# Reading nanobody mutations against a Bacillales DUF1292 protein

The surface this nanobody covers is built from strands, helices and loops, with many aspartates and glutamates set among hydrophobic side chains. It belongs to the target, a DUF1292 domain-containing protein from Bacillales. Nothing was measured in a lab: every structure and every effect described here was computed.

Target sequence: MTEFQLGDAQPTTLLRDIYGAEVILTDEQEESVVYTLLAEFALASNNYAVLQSEELKKEDDVLIFRVLIEDGKMELETIEDDDEWDNMFDIYDEMAFAATETDNEA

Starting nanobody: EVQLVESGGGVVQPGGSLRLSCAASGFPVNPFNMAWYRQAAGIERELIASIISASIIYYVDSVKGRFTISRDNSENTMYLQMNSLRAEDTGLYYCARRSLRSGGADYWGQGTLVTVSS

A model of the two together, with the target as the first chain:
């Protein structure tokens, strides 16, 4: 049960370099949902991405995924462990605060 | 109001099949992280499958190749097709919406019982 801190994480641009600021996920019924790419970071040997659709935004929620590279393609994987998810969300939240704090010097 | 209602549980012999349904209301199943959990007697609920999109699907190892999660957006319903059932699959099956604010699921159905016995 290893818990990581903001200082352990490195910002990345894996999805952003391929898809830009928005990721479109399509279901098997060909319905597409646009997600804003809020953050990406690497931690230890894993890559993570934070996505938010308009429906999730209404509930002040996000999705966090592991990002995998399989045969040169980027794949998103569910984080099945709730403790891992909470730890990654805390790191994301701290990144947002850290960016705000640099402007204020306070 | 968000509601999740499971159906389709029952008694089945080992090697048999069942299809569970989870009818959702109050939110669209696509784009949320929708999941099935299983609880056997005396054991904590276990995440067994989840779906966000056609390409983002999770299964716990004990059900891979036997269970299939899917959804029908026009019916706002999620399904779990369970094949090659074993005695150890016996338990209450819960439909859930996973929420990052809750560190797990924020809405649950009341559960549907699956009993695998000869």

Numbering runs sequentially along each chain, without an antibody scheme. All mutations were in the binder, and each variant was built on the best design so far.

## G103R

In the starting design, G103 in CDR3 only grazed target D82 and D86. Taken on its own, G103R appeared to favor binding in the prediction, and it was carried forward.

The arginine lay against target F89 and formed a salt bridge with D90, while binder R101 gained a backbone hydrogen bond to target D61. A long, positive side chain plausibly suited this acidic stretch.

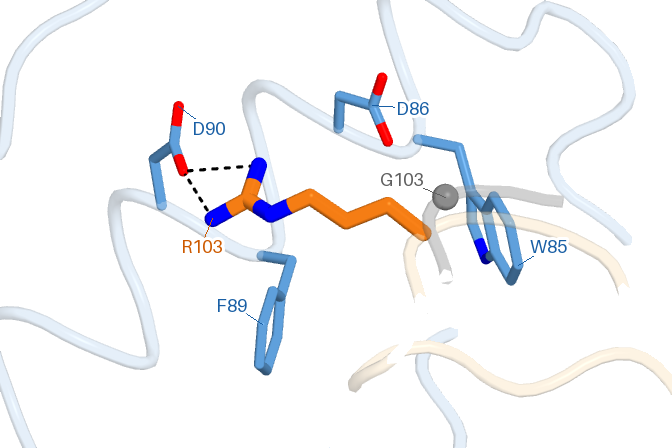
G103R beside target W85, D86, F89 and D90, with the old side chain in gray, the new in orange and target residues in blue. In every panel, a dashed line is a polar contact in that particular model; the text goes by what most predictions agree on, which may be fewer bonds.

## P28R, N30A and R103K

Binder P28 rested on target E55, N30 hydrogen-bonded to target D27, and R103 engaged target F89 and D90. Relative to the best design so far, predicted binding was about unchanged, and the variant was set aside.

K103 kept the arginine's contacts, R28 paired with target E31, and A30 lost the hydrogen bond. Gains and losses may have cancelled, or each may have mattered little.

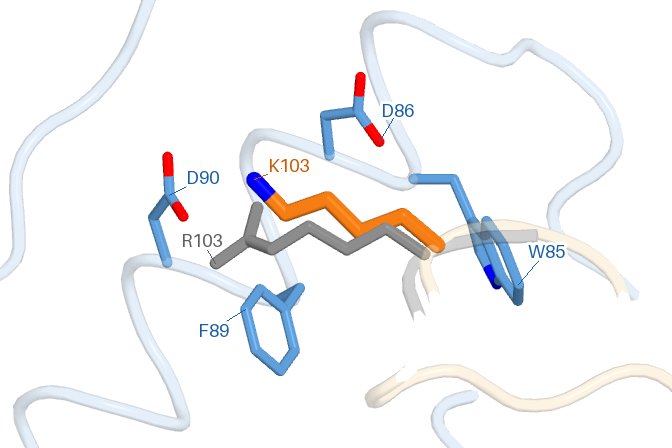
R103K with target W85, D86, F89 and D90.

## P28T

Here the CDR1 proline against target E55 was changed alone. Given P28T, the model expected essentially unaltered binding, so proline stayed. Threonine found no lasting partner, which suggests that the proline's contact contributed little.

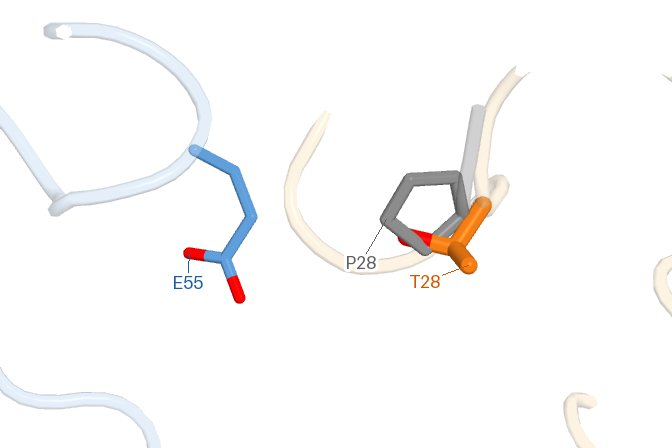
P28T next to target E55.

## L100G

The side chain of L100 in CDR3 touched target V62, I64, W85 and F89, and its backbone hydrogen-bonded to D61. By itself, L100G appeared neutral for predicted binding and was not adopted.

Glycine kept the backbone bond. Binder R103 lost its contacts with target F89 and D90, but binder A54 and R98 gained hydrogen bonds to the target backbone at T26 and I79, perhaps compensating.

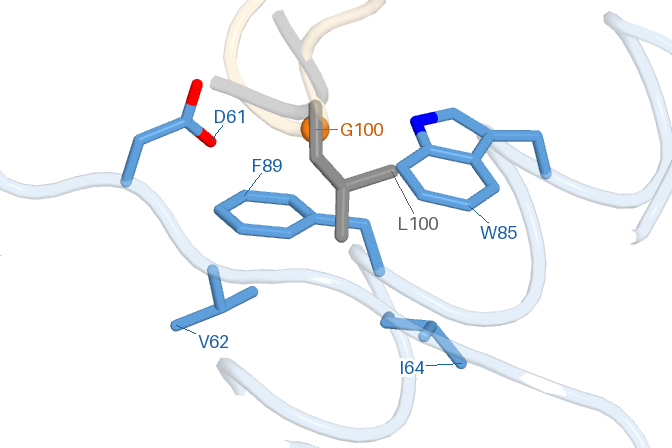
L100G among target D61, V62, I64, W85 and F89.

## S50H, R98F and L100Q

Binder S50 scarcely reached target T78, R98 paired with target D82 and leaned on W85, and L100 sat among the hydrophobic residues just described. Against the best design so far, modelled binding deteriorated, and all three mutations were dropped.

H50 gained a hydrogen bond to target E80 and Q100 one to target W85, whereas F98 made almost no contact. The lost salt bridge or the polar groups in a close-packed region could have been responsible, but no single mutation can be blamed.

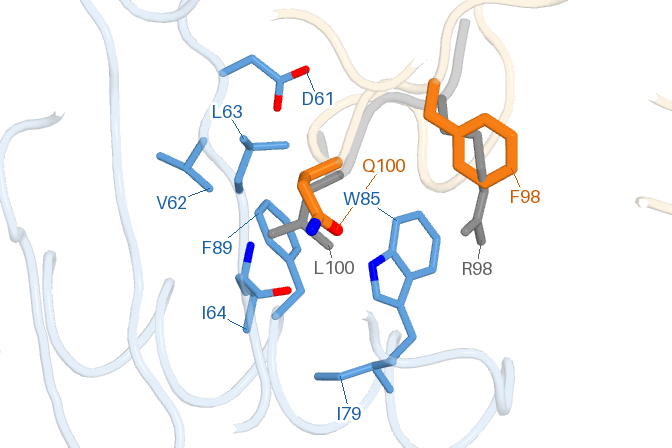
L100Q and R98F with target D61, V62, L63, I64, I79, W85 and F89.

## R101E

R101 in CDR3 held target D60 through a salt bridge and a hydrogen bond, and its backbone bonded to D61. With R101E, the model expected diminished binding, so arginine was retained.

The glutamate touched target F89 but put its negative charge close to D60. Repulsion from this acidic loop is the likely explanation.

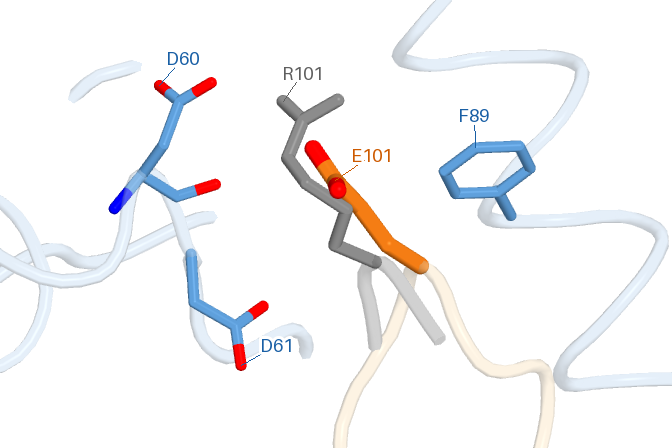
R101E near target D60, D61 and F89.

## R98V

Binder R98 formed a salt bridge with target D82 and lay against W85. In isolation, R98V looked binding-neutral in the model and was not kept. Valine preserved the contact with target W85, so the salt bridge seemed dispensable, at least while that packing remained.

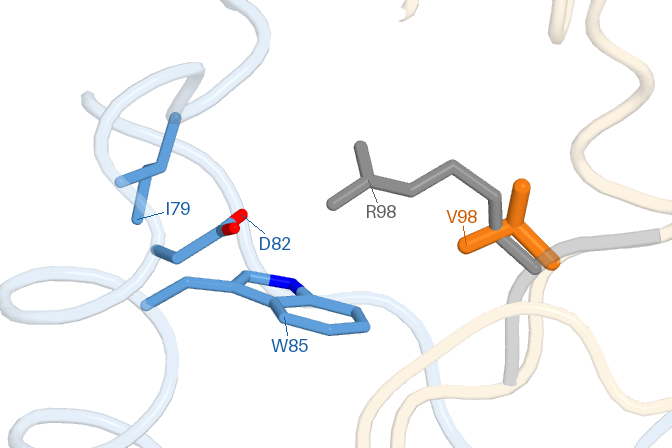
R98V with target I79, D82 and W85.

## R101I

This variant again replaced the arginine that engaged target D60 and D61. Compared with the best design so far, predicted binding held steady, and R101 stayed.

Isoleucine rested against both aspartates and kept the backbone bond to target D61. Read alongside R101E, this suggests that the position could spare a positive charge but was hurt by a negative one.

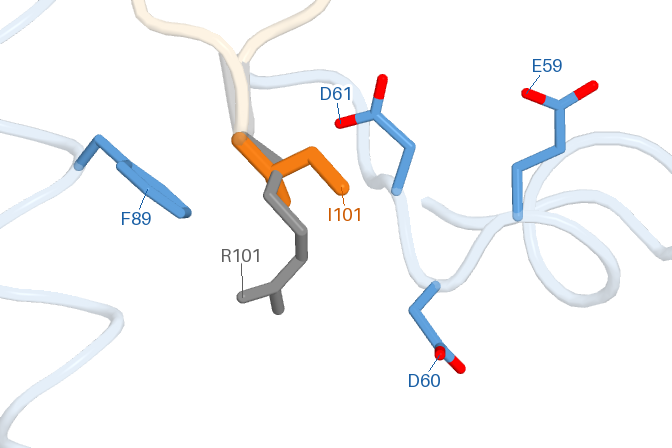
R101I beside target E59, D60, D61 and F89.

## P28R, F32K and R103M

Binder P28 touched target E55, F32 lay across target E55, L56 and E59, and R103 reached target F89 and D90. Given these three mutations, the model expected greatly diminished binding, and the variant was discarded.

The binder could not be placed reliably, so there were no new contacts to interpret. P28R had been tolerated in another combination, which casts suspicion on F32K or R103M, though neither was tested alone.

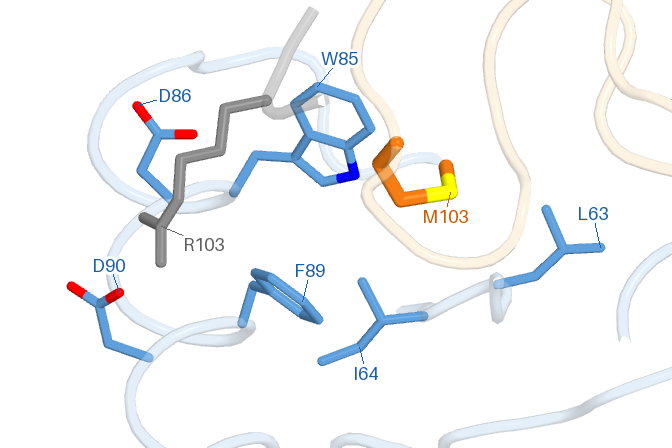
R103M, with the variant overlaid on the earlier design's pose, near target L63, I64, W85, D86, F89 and D90.

## N30I

N30 in CDR1 hydrogen-bonded to target D27. Taken alone, N30I appeared to leave predicted binding where it was, and asparagine remained.

Isoleucine traded the hydrogen bond for packing against the same aspartate, and nearby bonds to target T26 and Q29 were reshuffled. This edge of the interface seemed to accept several arrangements.

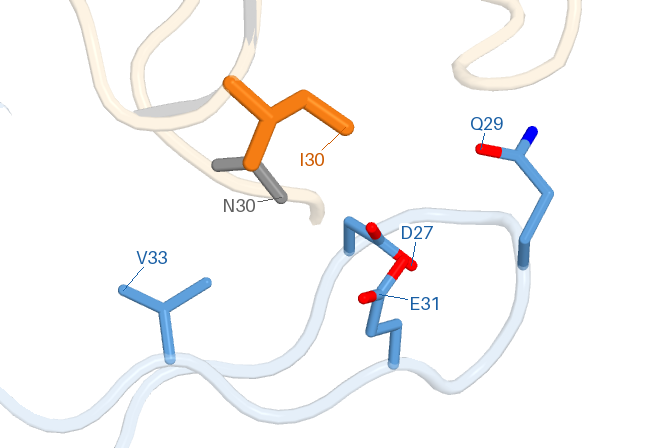
N30I with target D27, Q29, E31 and V33.

## S53F

Binder S53, in CDR2, made only glancing contact with target L25 and T26. Relative to the best design so far, computed binding weakened, so serine was kept.

The ring reached target L25, V33 and Y35, but binder N30 lost its hydrogen bond to target D27, and binder D72 and N73 lost theirs to target Q29. The bulk may have displaced its neighbors. However, N30I lost the same bonds without penalty, so the contacts do not fully explain this result.

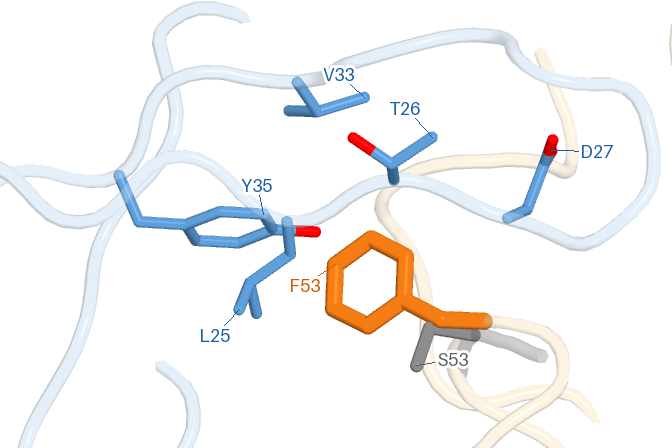
S53F against target L25, T26, D27, V33 and Y35.

## P31L

P31 in CDR1 sat against target V33, Y35 and E55. Given P31L, the model expected improved binding, and the mutation joined G103R in the best design so far.

Leucine touched target V33 and E55, while binder A54 and R71 gained backbone hydrogen bonds to target T26 and Q29. Since the side chain found no new partner, removing proline's backbone constraint may have let the loop settle better.

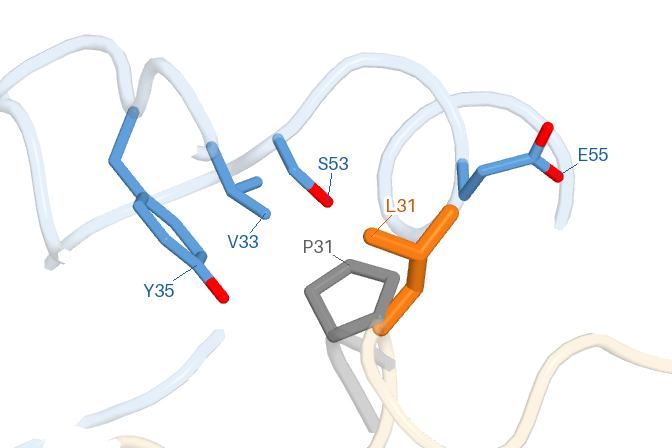
P31L with target V33, Y35, S53 and E55.

## L100G with L31 in place

Binder L100 still contacted target V62, I64, W85 and F89, with its backbone bonded to D61. As a single change on this background, L100G appeared neutral in the prediction and was not taken up.

Glycine added a backbone-to-backbone hydrogen bond with target V62, and binder Y37 and S99 gained bonds to target D82 and W85. These may have offset the missing leucine and the contacts that binder R103 again lost.

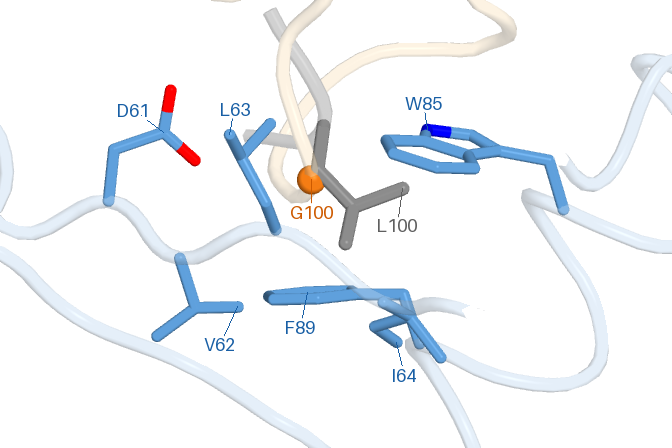
L100G with target D61, V62, L63, I64, W85 and F89.

## L31K, N33F and L100G

Binder L31 touched target V33 and E55, N33 hardly reached target L63, and L100 occupied its hydrophobic patch. Relative to the best design so far, predicted binding improved, and all three mutations were carried forward.

K31 formed a salt bridge with target E55, F33 nestled against target L63, F65, T78 and W85, and G100 bonded through its backbone to target D61 and V62. L100G alone had been neutral, so the gain probably needed at least one CDR1 change. An aromatic ring on a hydrophobic patch and a lysine beside a glutamate both make chemical sense, but their shares, and any help from glycine, cannot be separated.

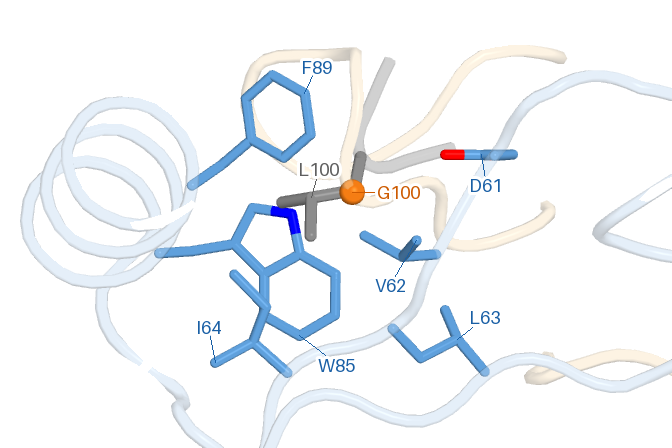
L100G in the triple variant, with target D61, V62, L63, I64, W85 and F89.

## A54K

A54 in CDR2 shared a backbone hydrogen bond with target T26 and touched D27 and E28. With A54K, the model expected much the same binding, and alanine stayed.

Lysine kept those contacts and added a salt bridge to target E30. Such a pair may gain little if water competes for both charges.

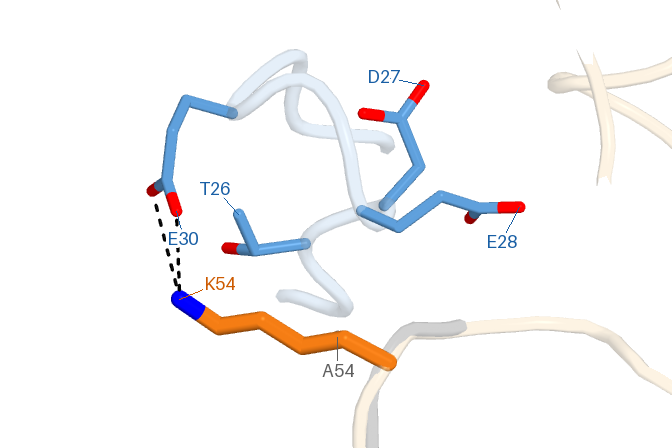
A54K beside target T26, D27, E28 and E30.

## I56V

I56 in CDR2 lay against target L25, F65 and L76. On its own, I56V appeared neutral for modelled binding and was not retained. The shorter valine lost target L25 but still reached F65 and L76, which was apparently enough.

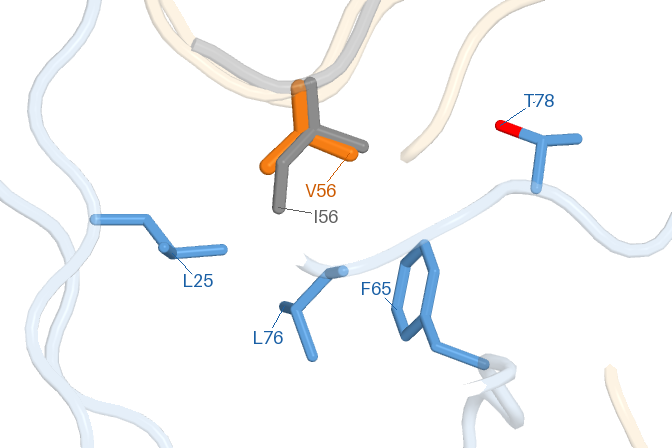
I56V with target L25, F65, L76 and T78.

## R97H

R97 in CDR3 formed a salt bridge with target E59. Against the best design so far, predicted binding deteriorated sharply, and arginine was kept.

Histidine made no consistent target contact. Binder F33 also lost target W85, and binder Y37 lost target D82. Being shorter and mostly uncharged, histidine probably could not replace an ion pair that helped seat the wider interface.

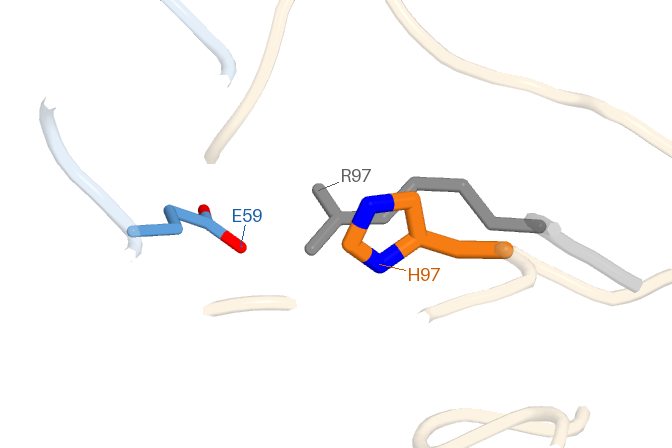
R97H next to target E59.

## F32Y

F32 in CDR1 rested on target E55, L56 and E59. Given F32Y, the model expected roughly unaltered binding, so phenylalanine remained. Tyrosine kept the packing and added a hydrogen bond to target E59, suggesting that the shared ring mattered more than the hydroxyl.

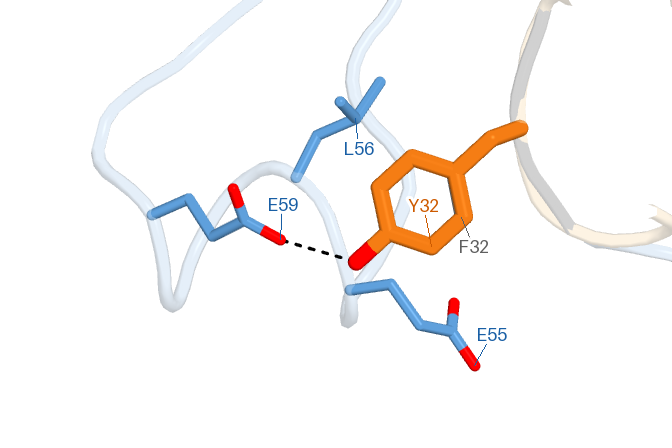
F32Y with target E55, L56 and E59.

## The resulting design

The best design overall came from the L31K, N33F and L100G variant. It differed from the start by P31K, N33F, L100G and G103R, and was predicted to bind far better, with a confidently modelled interface.

Final nanobody: EVQLVESGGGVVQPGGSLRLSCAASGFPVNKFFMAWYRQAAGIERELIASIISASIIYYVDSVKGRFTISRDNSENTMYLQMNSLRAEDTGLYYCARRSGRSRGADYWGQGTLVTVSS

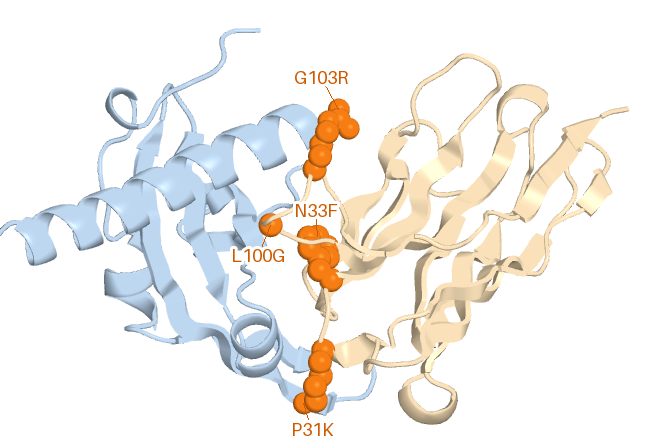
The whole final complex, with the target in pale blue, the binder in pale orange and side chains that differ from the start as orange spheres.

## What this target wants from a binder

The predictions favor hydrophobic packing on the target's strands, supported by well-placed positive charges. Binder F33, I52 and I56 together covered target L25, L63, F65 and L76, and valine also served at position 56. The clearest single requirement was binder R97, paired with target E59. In CDR1, the favored arrangement was K31 beside target E55, phenylalanine or tyrosine at 32, and F33 reaching target W85, although K31 and F33 were only assessed together.

In CDR3, arginine at 103 was favored over glycine, and lysine appeared acceptable in a combination. That arginine ended up beside target D82 and D83 instead of D90, so its charge may matter more than its exact partner. Binder positions 100 and 101 held target D61 through their backbones and tolerated some very different side chains, while position 98 accepted a valine that still touched target W85.

The predictions argue against a negative charge at binder position 101, a bulky ring at 53, histidine at 97, and the combinations S50H/R98F/L100Q and P28R/F32K/R103M. They also warn against assuming that every added salt bridge or hydrogen bond helps, even on a surface this acidic.